Biochemist: The target is the cell division protein ZapA from Halomonadaceae, with this sequence: MSDSPRSTVEITLLGQSYTFRCAKGEAEGLQRAARYLDKALAGVKQRAGGMSDEKVALMTALNIAHELLQALEARGELEEQASRLGRRIDTALAKVRLAER

The starting minibinder is: SDFFRRFFSEEERELIELFQKLLRLEEQGDDEKLVAIYRQNPGFLSKVESVISSAHRRAIDALAQ

Co-folded model of the target and the binder:
């Protein structure tokens, strides 16, 4: 039984339309990603005046990768700090309760 | 971290400032003051985790700018 249901999604990047086949249920997520990417492309193109669309796309991809990695690293730092603080508070509470006897 | 600072609401910023204060007290070894402030702020660590998650979602959304 071959039943990989397919949908078609149309996206627009820098004024150009692209059509893809995708798994059913994926189209909305891909359209959201395309809107995100198109805004990023437009921003780089506006600032870069005269740069080819290929170079705009490469710079945009690098910017997105850089921002993603920065966000992941910053979240990891905050989560590690919160975890360490929690362990220290547990230790300090035990000491305070012991002293209160 | 400074990265998420621009994504905190005003209320969330106050919570993060308290978090930074507790981290400084932890570094100083002032266990009594650390515990006293923690007891005055029930659910503090859960709220911090929620704020981190919310700021992360806002940061991802802002990358589309």
């Amino acid at each position: 039984m071959s039943d990989s249901p397919r949908s078609t999604v149309e996206i627009t990047l820098l004024g150009q339309s692209y059509t893809f086949r995708c798994a059913k249920g994926e189209a909305e997520g891909l359209q959201r990603a395309a809107r995100y990417l198109d805004k990023a492309l437009a921003g780089v193109k506006q600032r870069a005046g005269g740069m080819s669309d290929e170079k705009v796309a490469l710079m945009t991809a690098l910017n997105i990768a850089h921002e993603l990695l920065q966000a992941l690293e910053a979240r990891g730092e905050l989560e590690e700090q919160a975890s360490r603080l929690g362990r220290r508070i547990d230790t300090a509470l035990a000491k305070v309760r012991l002293a209160e006897r | 971290s400074d990265f998420f600072r621009r994504f905190f609401s005003e209320e969330e910023r106050e919570l993060i400032e308290l978090f930074q204060k507790l981290l400084r007290l932890e570094e100083q070894g002032d266990d009594e003051k650390l515990v006293a402030i923690y007891r005055q702020n029930p659910g503090f660590l859960s709220k911090v985790e929620s704020v981190i998650s919310s700021a992360h979602r806002r940061a991802i959304d802002a990358l589309a700018q």

Structural biologist: None of these binders has been made or tested, so all the structures and binding effects are computed predictions.

Biochemist: The first round is F3P. What does the binder's Phe3 touch?

Structural biologist: It sits in the first helix, against the target's Gln70, Ala71 and Ala74. Proline there is predicted to destabilize the complex, and no reliable binding pose emerges. Its small ring probably cannot cover the surface that phenylalanine does.

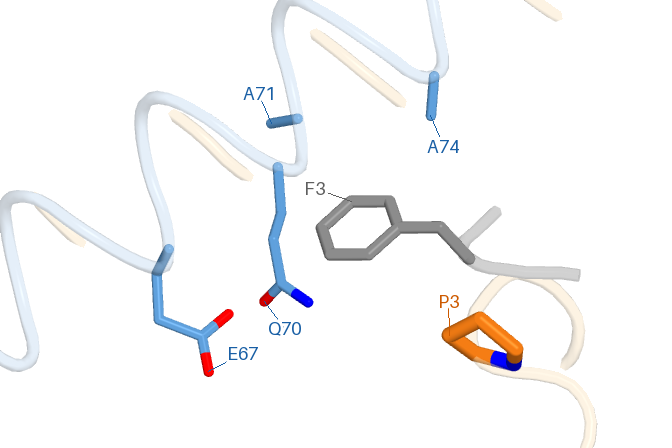
F3P overlaid on the parent's pose near ZapA's Glu67, Gln70, Ala71 and Ala74, with the old side chain gray, the new one orange and target residues blue. Only one of the repeated predictions is pictured each time, with dashes for its possible hydrogen bonds; a bond that most other predictions lack is treated as absent in the text.

Biochemist: What about F4W, next door?

Structural biologist: The binder's Phe4 rests on ZapA's Ala74, Arg75 and Leu78. This substitution is predicted to destabilize the complex, leaving the binder's placement uncertain. Tryptophan is also aromatic, but its double ring may be a poor fit here.

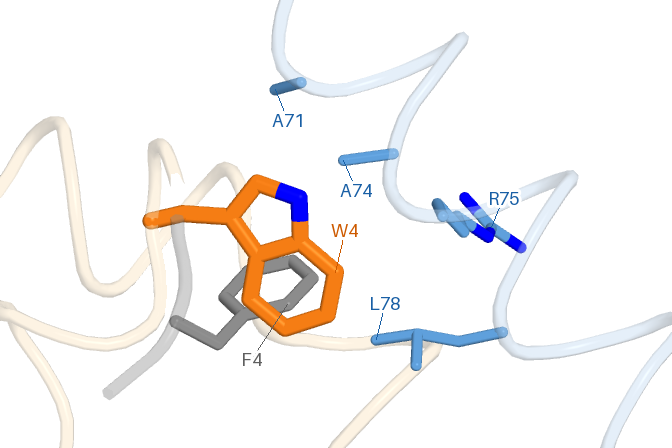
F4W beside the target's Ala71, Ala74, Arg75 and Leu78.

Biochemist: And H56F, in the binder's fourth helix?

Structural biologist: His56 lies against the target's Arg75 and hydrogen-bonds to it. The substitution is predicted to stabilize the complex, so this design becomes the parent. Phe56 gives up the hydrogen bond but still touches Arg75, and it also reaches ZapA's Ala71 and Leu72. Covering that nonpolar patch seems to be worth more than the polar contact.

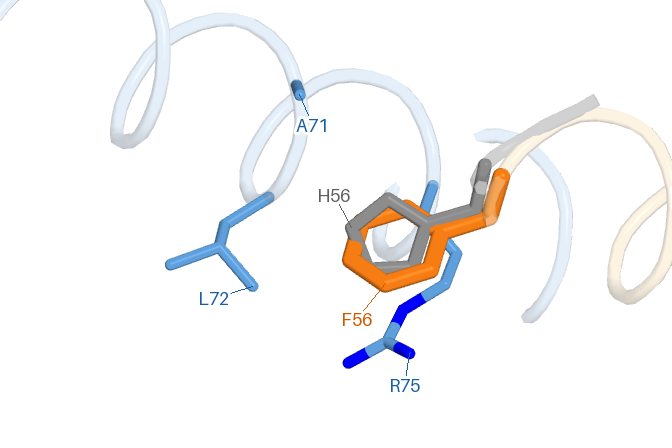
H56F with ZapA's Ala71, Leu72 and Arg75.

Biochemist: What happens with D2I/S9T?

Structural biologist: Neither the binder's Asp2, in the first helix, nor its Ser9, in a loop, keeps in steady contact with ZapA. Predicted stability is essentially unchanged, and the parent stays. The new side chains make no lasting contact either.

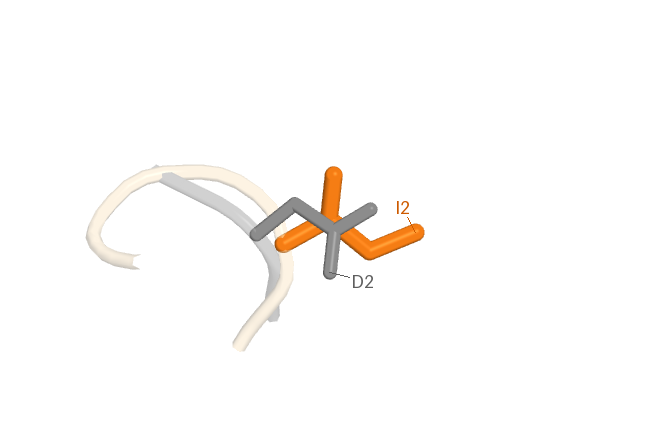
D2I, with no target residue near enough to draw.

Biochemist: How does D31N fare in the binder's third helix?

Structural biologist: Asp31 forms a salt bridge with the target's Arg88 and touches its Ala92. Asparagine is predicted to destabilize the complex. It keeps the Ala92 contact but loses the salt bridge, and the one between binder Glu26 and target Arg84 goes too. Since the two side chains are similar in size, the missing negative charge is the likely cause.

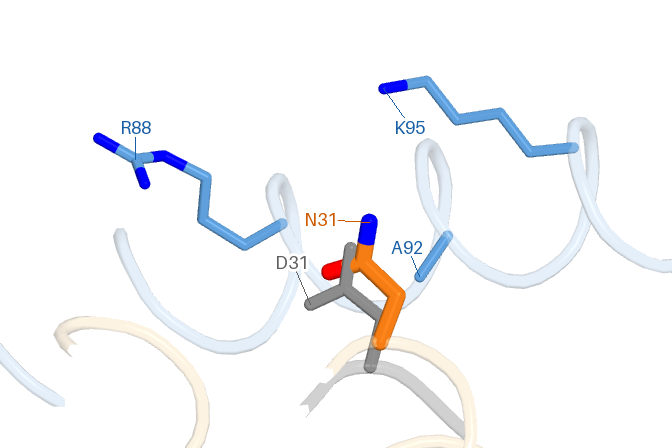
D31N near the target's Arg88, Ala92 and Lys95.

Biochemist: What does L63R do?

Structural biologist: Leu63, near the end of the binder's fourth helix, leans on ZapA's Tyr36 and Glu67. The complex is predicted to be about as stable as before, and we keep the parent. Arg63 only grazes the target's Lys39, which suggests that the leucine's contacts are not essential.

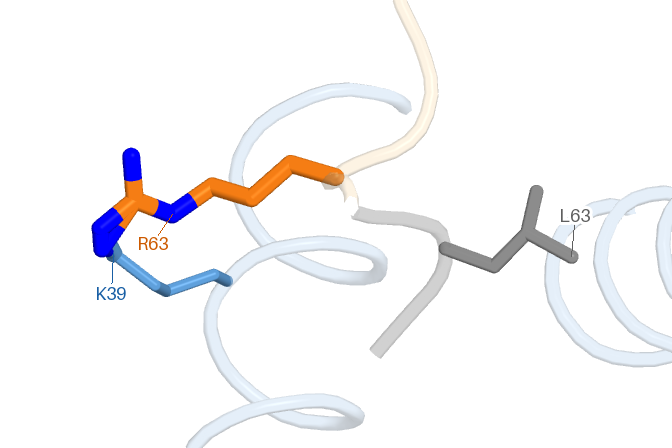
L63R near ZapA's Lys39, with the parent overlaid on the new pose.

Biochemist: And its neighbors, A62D/A64M?

Structural biologist: The binder's Ala62 has no persistent partner, while its Ala64 touches the target's Tyr36. Together the substitutions leave predicted stability about level, so neither is kept. Asp62 stays out of the interface, and Met64 meets the same tyrosine that alanine does.

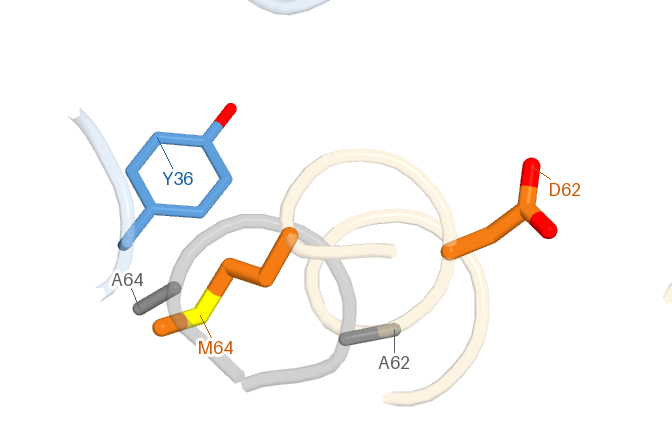
A62D/A64M with the target's Tyr36.

Biochemist: Suppose D31N is combined with another substitution, as D31N/A64E?

Structural biologist: In the parent, Asp31 contacts ZapA's Arg88 and Ala92, and Ala64 contacts its Tyr36. The pair is predicted to destabilize the complex severely, with no dependable pose. That is a larger loss than with D31N alone, so a charge beside the tyrosine may add to the damage, though we have no result for A64E by itself.

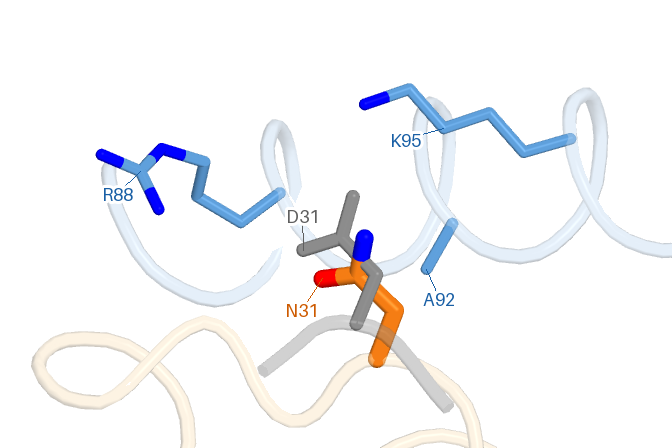
D31N, from D31N/A64E, beside ZapA's Arg88, Ala92 and Lys95.

Biochemist: What about D31E/L63I?

Structural biologist: Again the binder's Asp31 starts out on the target's Arg88 and Ala92, and its Leu63 on Tyr36 and Glu67. This combination is predicted to stabilize the complex and gives us a new parent. Glu31 keeps the aspartate's contacts and also forms a salt bridge with ZapA's Lys95, plausibly helped by its longer reach. Ile63 lies against the target's Ile64 and Glu67. Elsewhere, binder Ile52 gains contact with target Arg75, and binder Ile60 makes a backbone hydrogen bond with target Tyr36. The substitutions arrive together, so neither can be singled out.

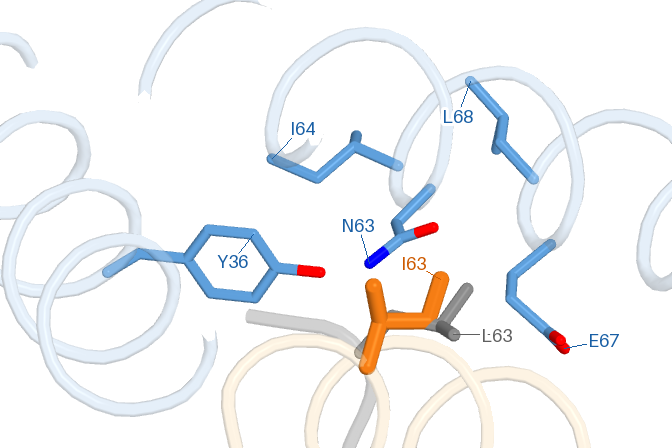
L63I near ZapA's Tyr36, Asn63, Ile64, Glu67 and Leu68, with the earlier binder overlaid on the new pose.

Biochemist: Next is E26L, in the binder's second helix.

Structural biologist: Glu26 forms salt bridges with ZapA's Arg84 and Arg88, lies against Leu85 and Arg88, and makes a backbone hydrogen bond with the latter. The substitution is predicted to destabilize the complex. Leucine preserves the packing but none of those polar links, so the acid probably matters. Nearby, binder Leu45 replaces Leu23 against target Leu85. The binder's Val35 also loses touch with target Leu93, and its Arg39 with target Glu100.

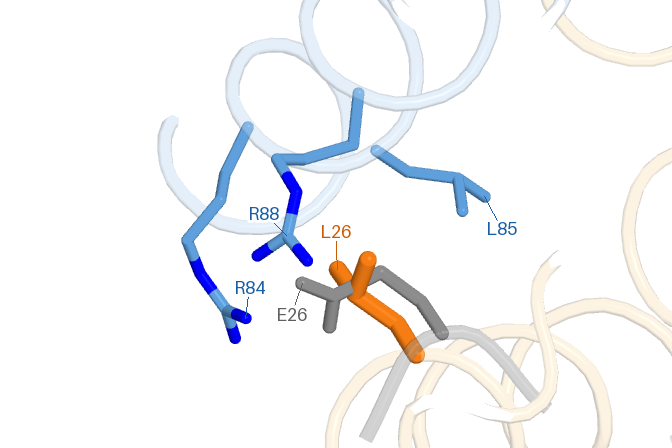
E26L with the target's Arg84, Leu85 and Arg88.

Biochemist: How about Y38E?

Structural biologist: Tyr38, in the binder's third helix, covers ZapA's Ile89 and Leu93. Glutamate is predicted to destabilize the complex greatly, and the binder has no well-defined pose. Trading a broad ring for a charge would leave those greasy side chains without a suitable partner.

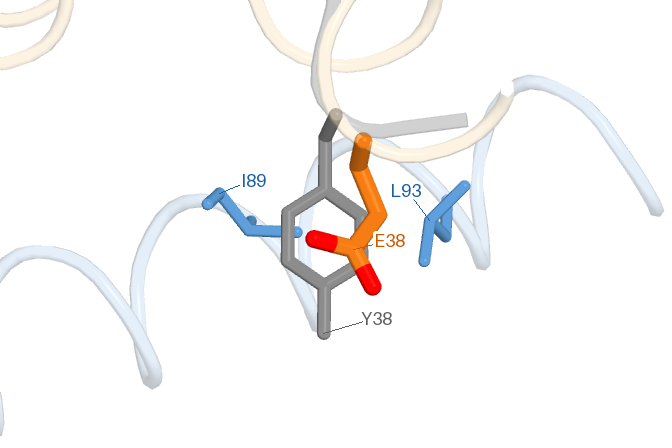
Y38E overlaid on the parent's pose beside ZapA's Ile89 and Leu93.

Biochemist: Back in the first helix, what does F3M do?

Structural biologist: The binder's Phe3 still sits on the target's Gln70, Ala71 and Ala74. The prediction shows little change in stability, and the parent stands. Met3 touches the same residues, although the distant salt bridge between binder Arg39 and target Glu100 drops out. Set beside the proline result, this suggests a need for a sizable nonpolar side chain, aromatic or not.

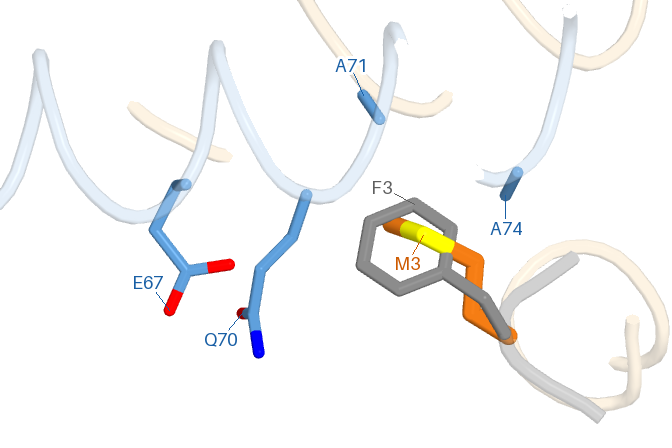
F3M near the target's Glu67, Gln70, Ala71 and Ala74.

Biochemist: And F4Y?

Structural biologist: The binder's Phe4 is the ring on ZapA's Ala74, Arg75 and Leu78. Tyrosine is predicted to destabilize the complex sharply, and no convincing pose is found. It adds only a hydroxyl, which might clash or be buried without a partner. Taken with tryptophan, that points to a snug site.

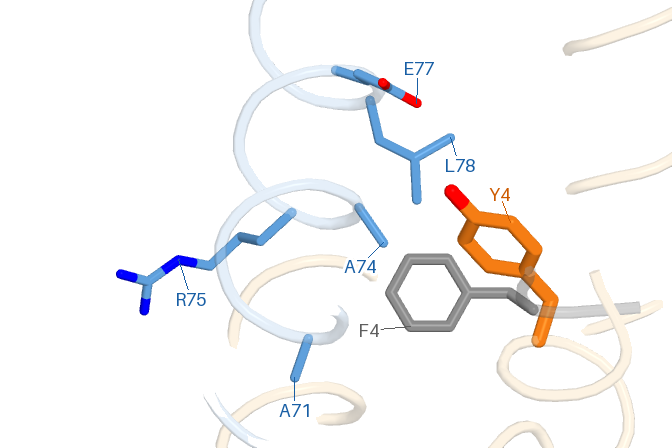
F4Y among ZapA's Ala71, Ala74, Arg75, Glu77 and Leu78.

Biochemist: What comes of L22Y?

Structural biologist: Leu22, in the binder's second helix, meets the target's Leu85. The substitution is predicted to destabilize the complex substantially, leaving the binding mode unresolved. A long, rigid ring with a polar tip may not fit where the two leucines meet.

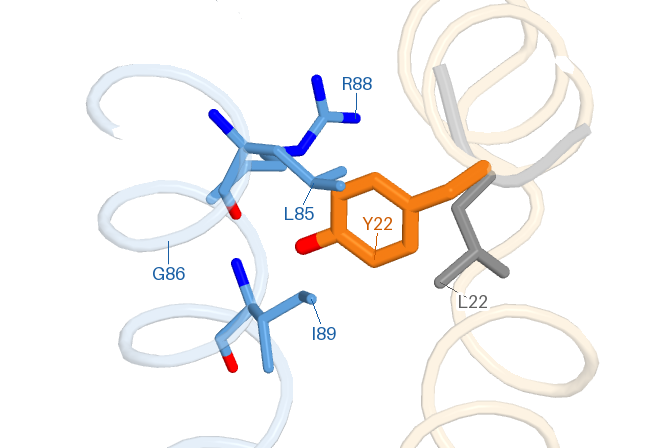
L22Y overlaid on the parent's pose near ZapA's Leu85, Gly86, Arg88 and Ile89.

Biochemist: Then F4E/F19L?

Structural biologist: The binder's Phe4 contacts ZapA's Ala74, Arg75 and Leu78, and its Phe19, in the second helix, covers Gln81, Ala82 and Leu85. Replacing both is predicted to destabilize the complex heavily, with no trustworthy pose. A charge at position 4 and a smaller side chain at 19 could each spoil the nonpolar packing, and this round cannot separate them.

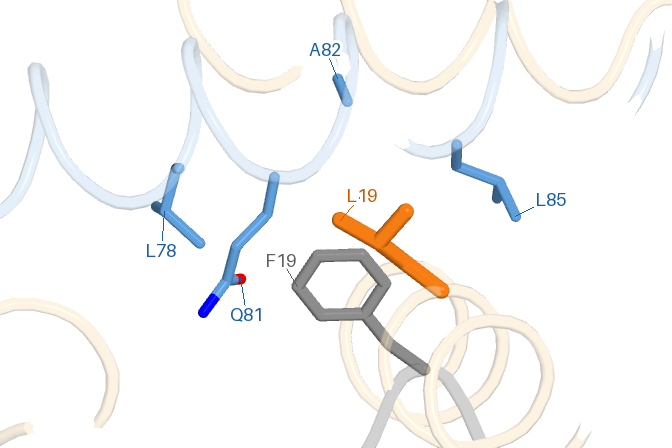
F19L, from F4E/F19L, with the target's Leu78, Gln81, Ala82 and Leu85.

Biochemist: What about A64M by itself?

Structural biologist: In this parent, Ala64 touches the target's Tyr36 and Lys39. Methionine is predicted to destabilize the complex. It merely brushes Tyr36, and the binder loses the contacts of its Ile52 with ZapA's Arg75, its Ile60 with Tyr36 and its Ile63 with Ile64. Methionine was tolerated alongside A62D in an earlier parent, so the effect seems to depend on context. Perhaps this helix now sits in a way that leaves less room.

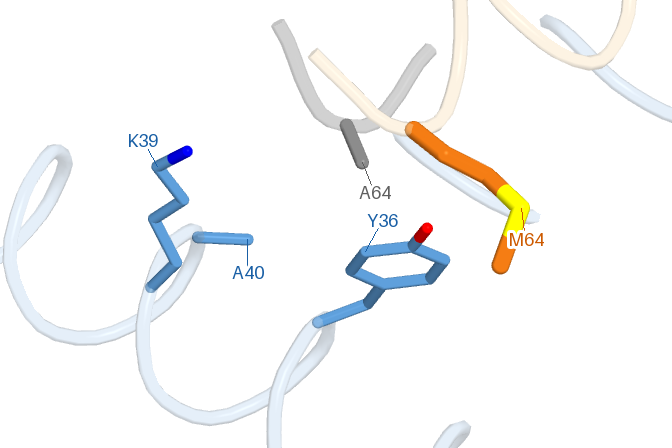
A64M beside ZapA's Tyr36, Lys39 and Ala40.

Biochemist: How does F56W turn out?

Structural biologist: The binder's Phe56 lies on the target's Ala71, Leu72 and Arg75. Tryptophan is predicted to destabilize the complex markedly. Yet it touches the same residues, and binder Asp61 gains a salt bridge with target Arg32, while binder Ile52 loses contact with target Glu79. These contacts do not explain so large a drop, though the bigger ring may strain the fit.

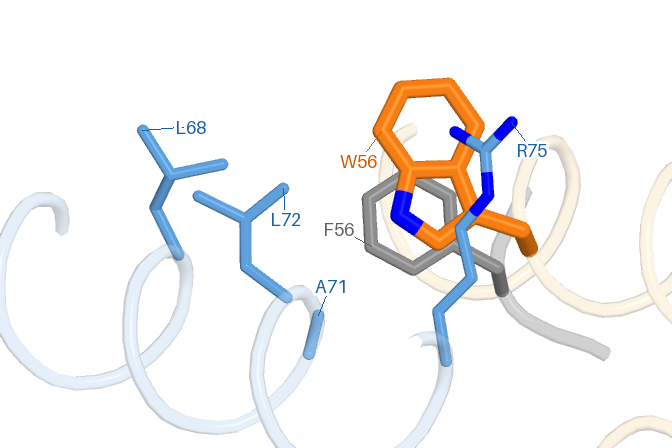
F56W with the target's Leu68, Ala71, Leu72 and Arg75.

Biochemist: And F56S?

Structural biologist: That removes the same ring from ZapA's Ala71, Leu72 and Arg75, and it is predicted to destabilize the complex by a wide margin. Ser56 makes only a glancing contact with Arg75, presumably leaving the nonpolar patch bare. Phenylalanine appears to suit this site in both size and polarity.

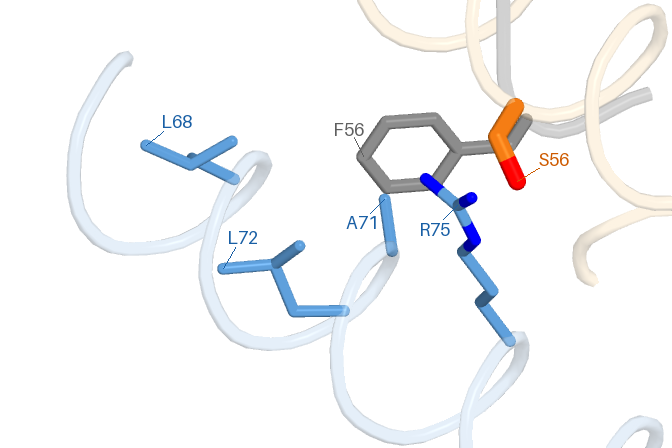
F56S near ZapA's Leu68, Ala71, Leu72 and Arg75.

Biochemist: What does D2I do on its own?

Structural biologist: The binder's Asp2 still has no stable contact with ZapA. The substitution is predicted to stabilize the complex and is carried forward. Ile2 makes no steady contact either, and binder Ile52 loses its hold on target Arg75, so the contacts do not account for the gain. With S9T in an earlier parent, D2I made no clear difference, so I would not generalize from it.

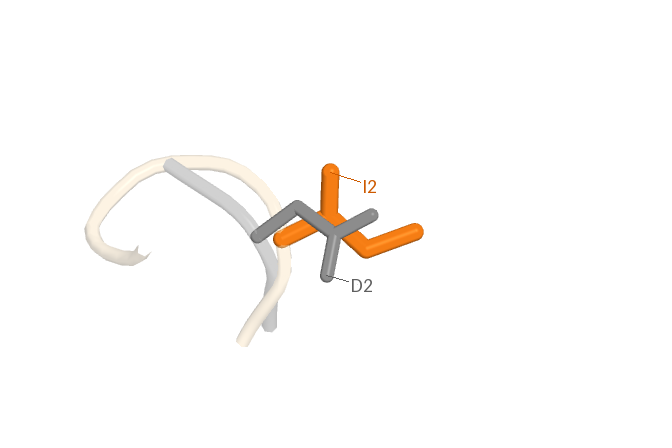
D2I, with no ZapA residue close enough to show.

Biochemist: Which design is best overall?

Structural biologist: The one carrying D2I/D31E/H56F/L63I. It has a confidently modelled interface and is predicted to form a much more stable complex than the starting binder. Its sequence is: SIFFRRFFSEEERELIELFQKLLRLEEQGDEEKLVAIYRQNPGFLSKVESVISSAFRRAIDAIAQ

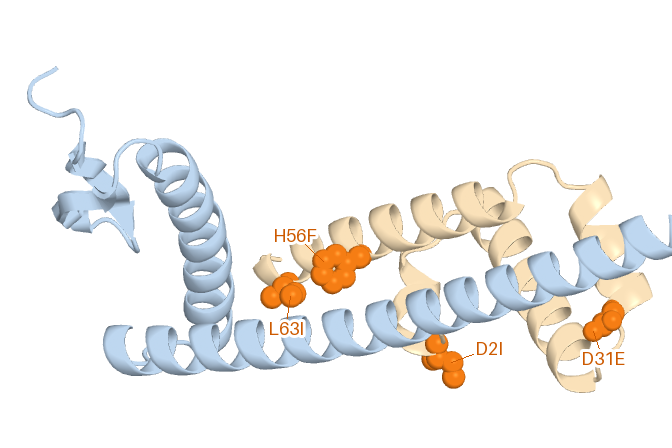
The final complex, with ZapA pale blue, the binder pale orange and the side chains that differ from the start as orange spheres.

Biochemist: So what does ZapA want from a binder?

Structural biologist: The predictions favor closely fitted nonpolar side chains along the target helix from Ala71 to Val96. On the binder, that means phenylalanine at 4 and 56, phenylalanine or methionine at 3, leucine at 22, and tyrosine at 38 over ZapA's Ile89 and Leu93. The binder's Phe19, Val35 and Ile52 extend that surface, though none is varied alone.

They also favor acids at binder positions 26 and 31, facing the target's Arg84, Arg88 and Lys95. Binder position 63 looks more forgiving, while alanine is the safest choice at 64.

They weigh against neutralizing either acid, putting proline at 3, enlarging the side chains at 4, 22 or 56, and replacing the rings at 38 or 56 with smaller charged or polar groups.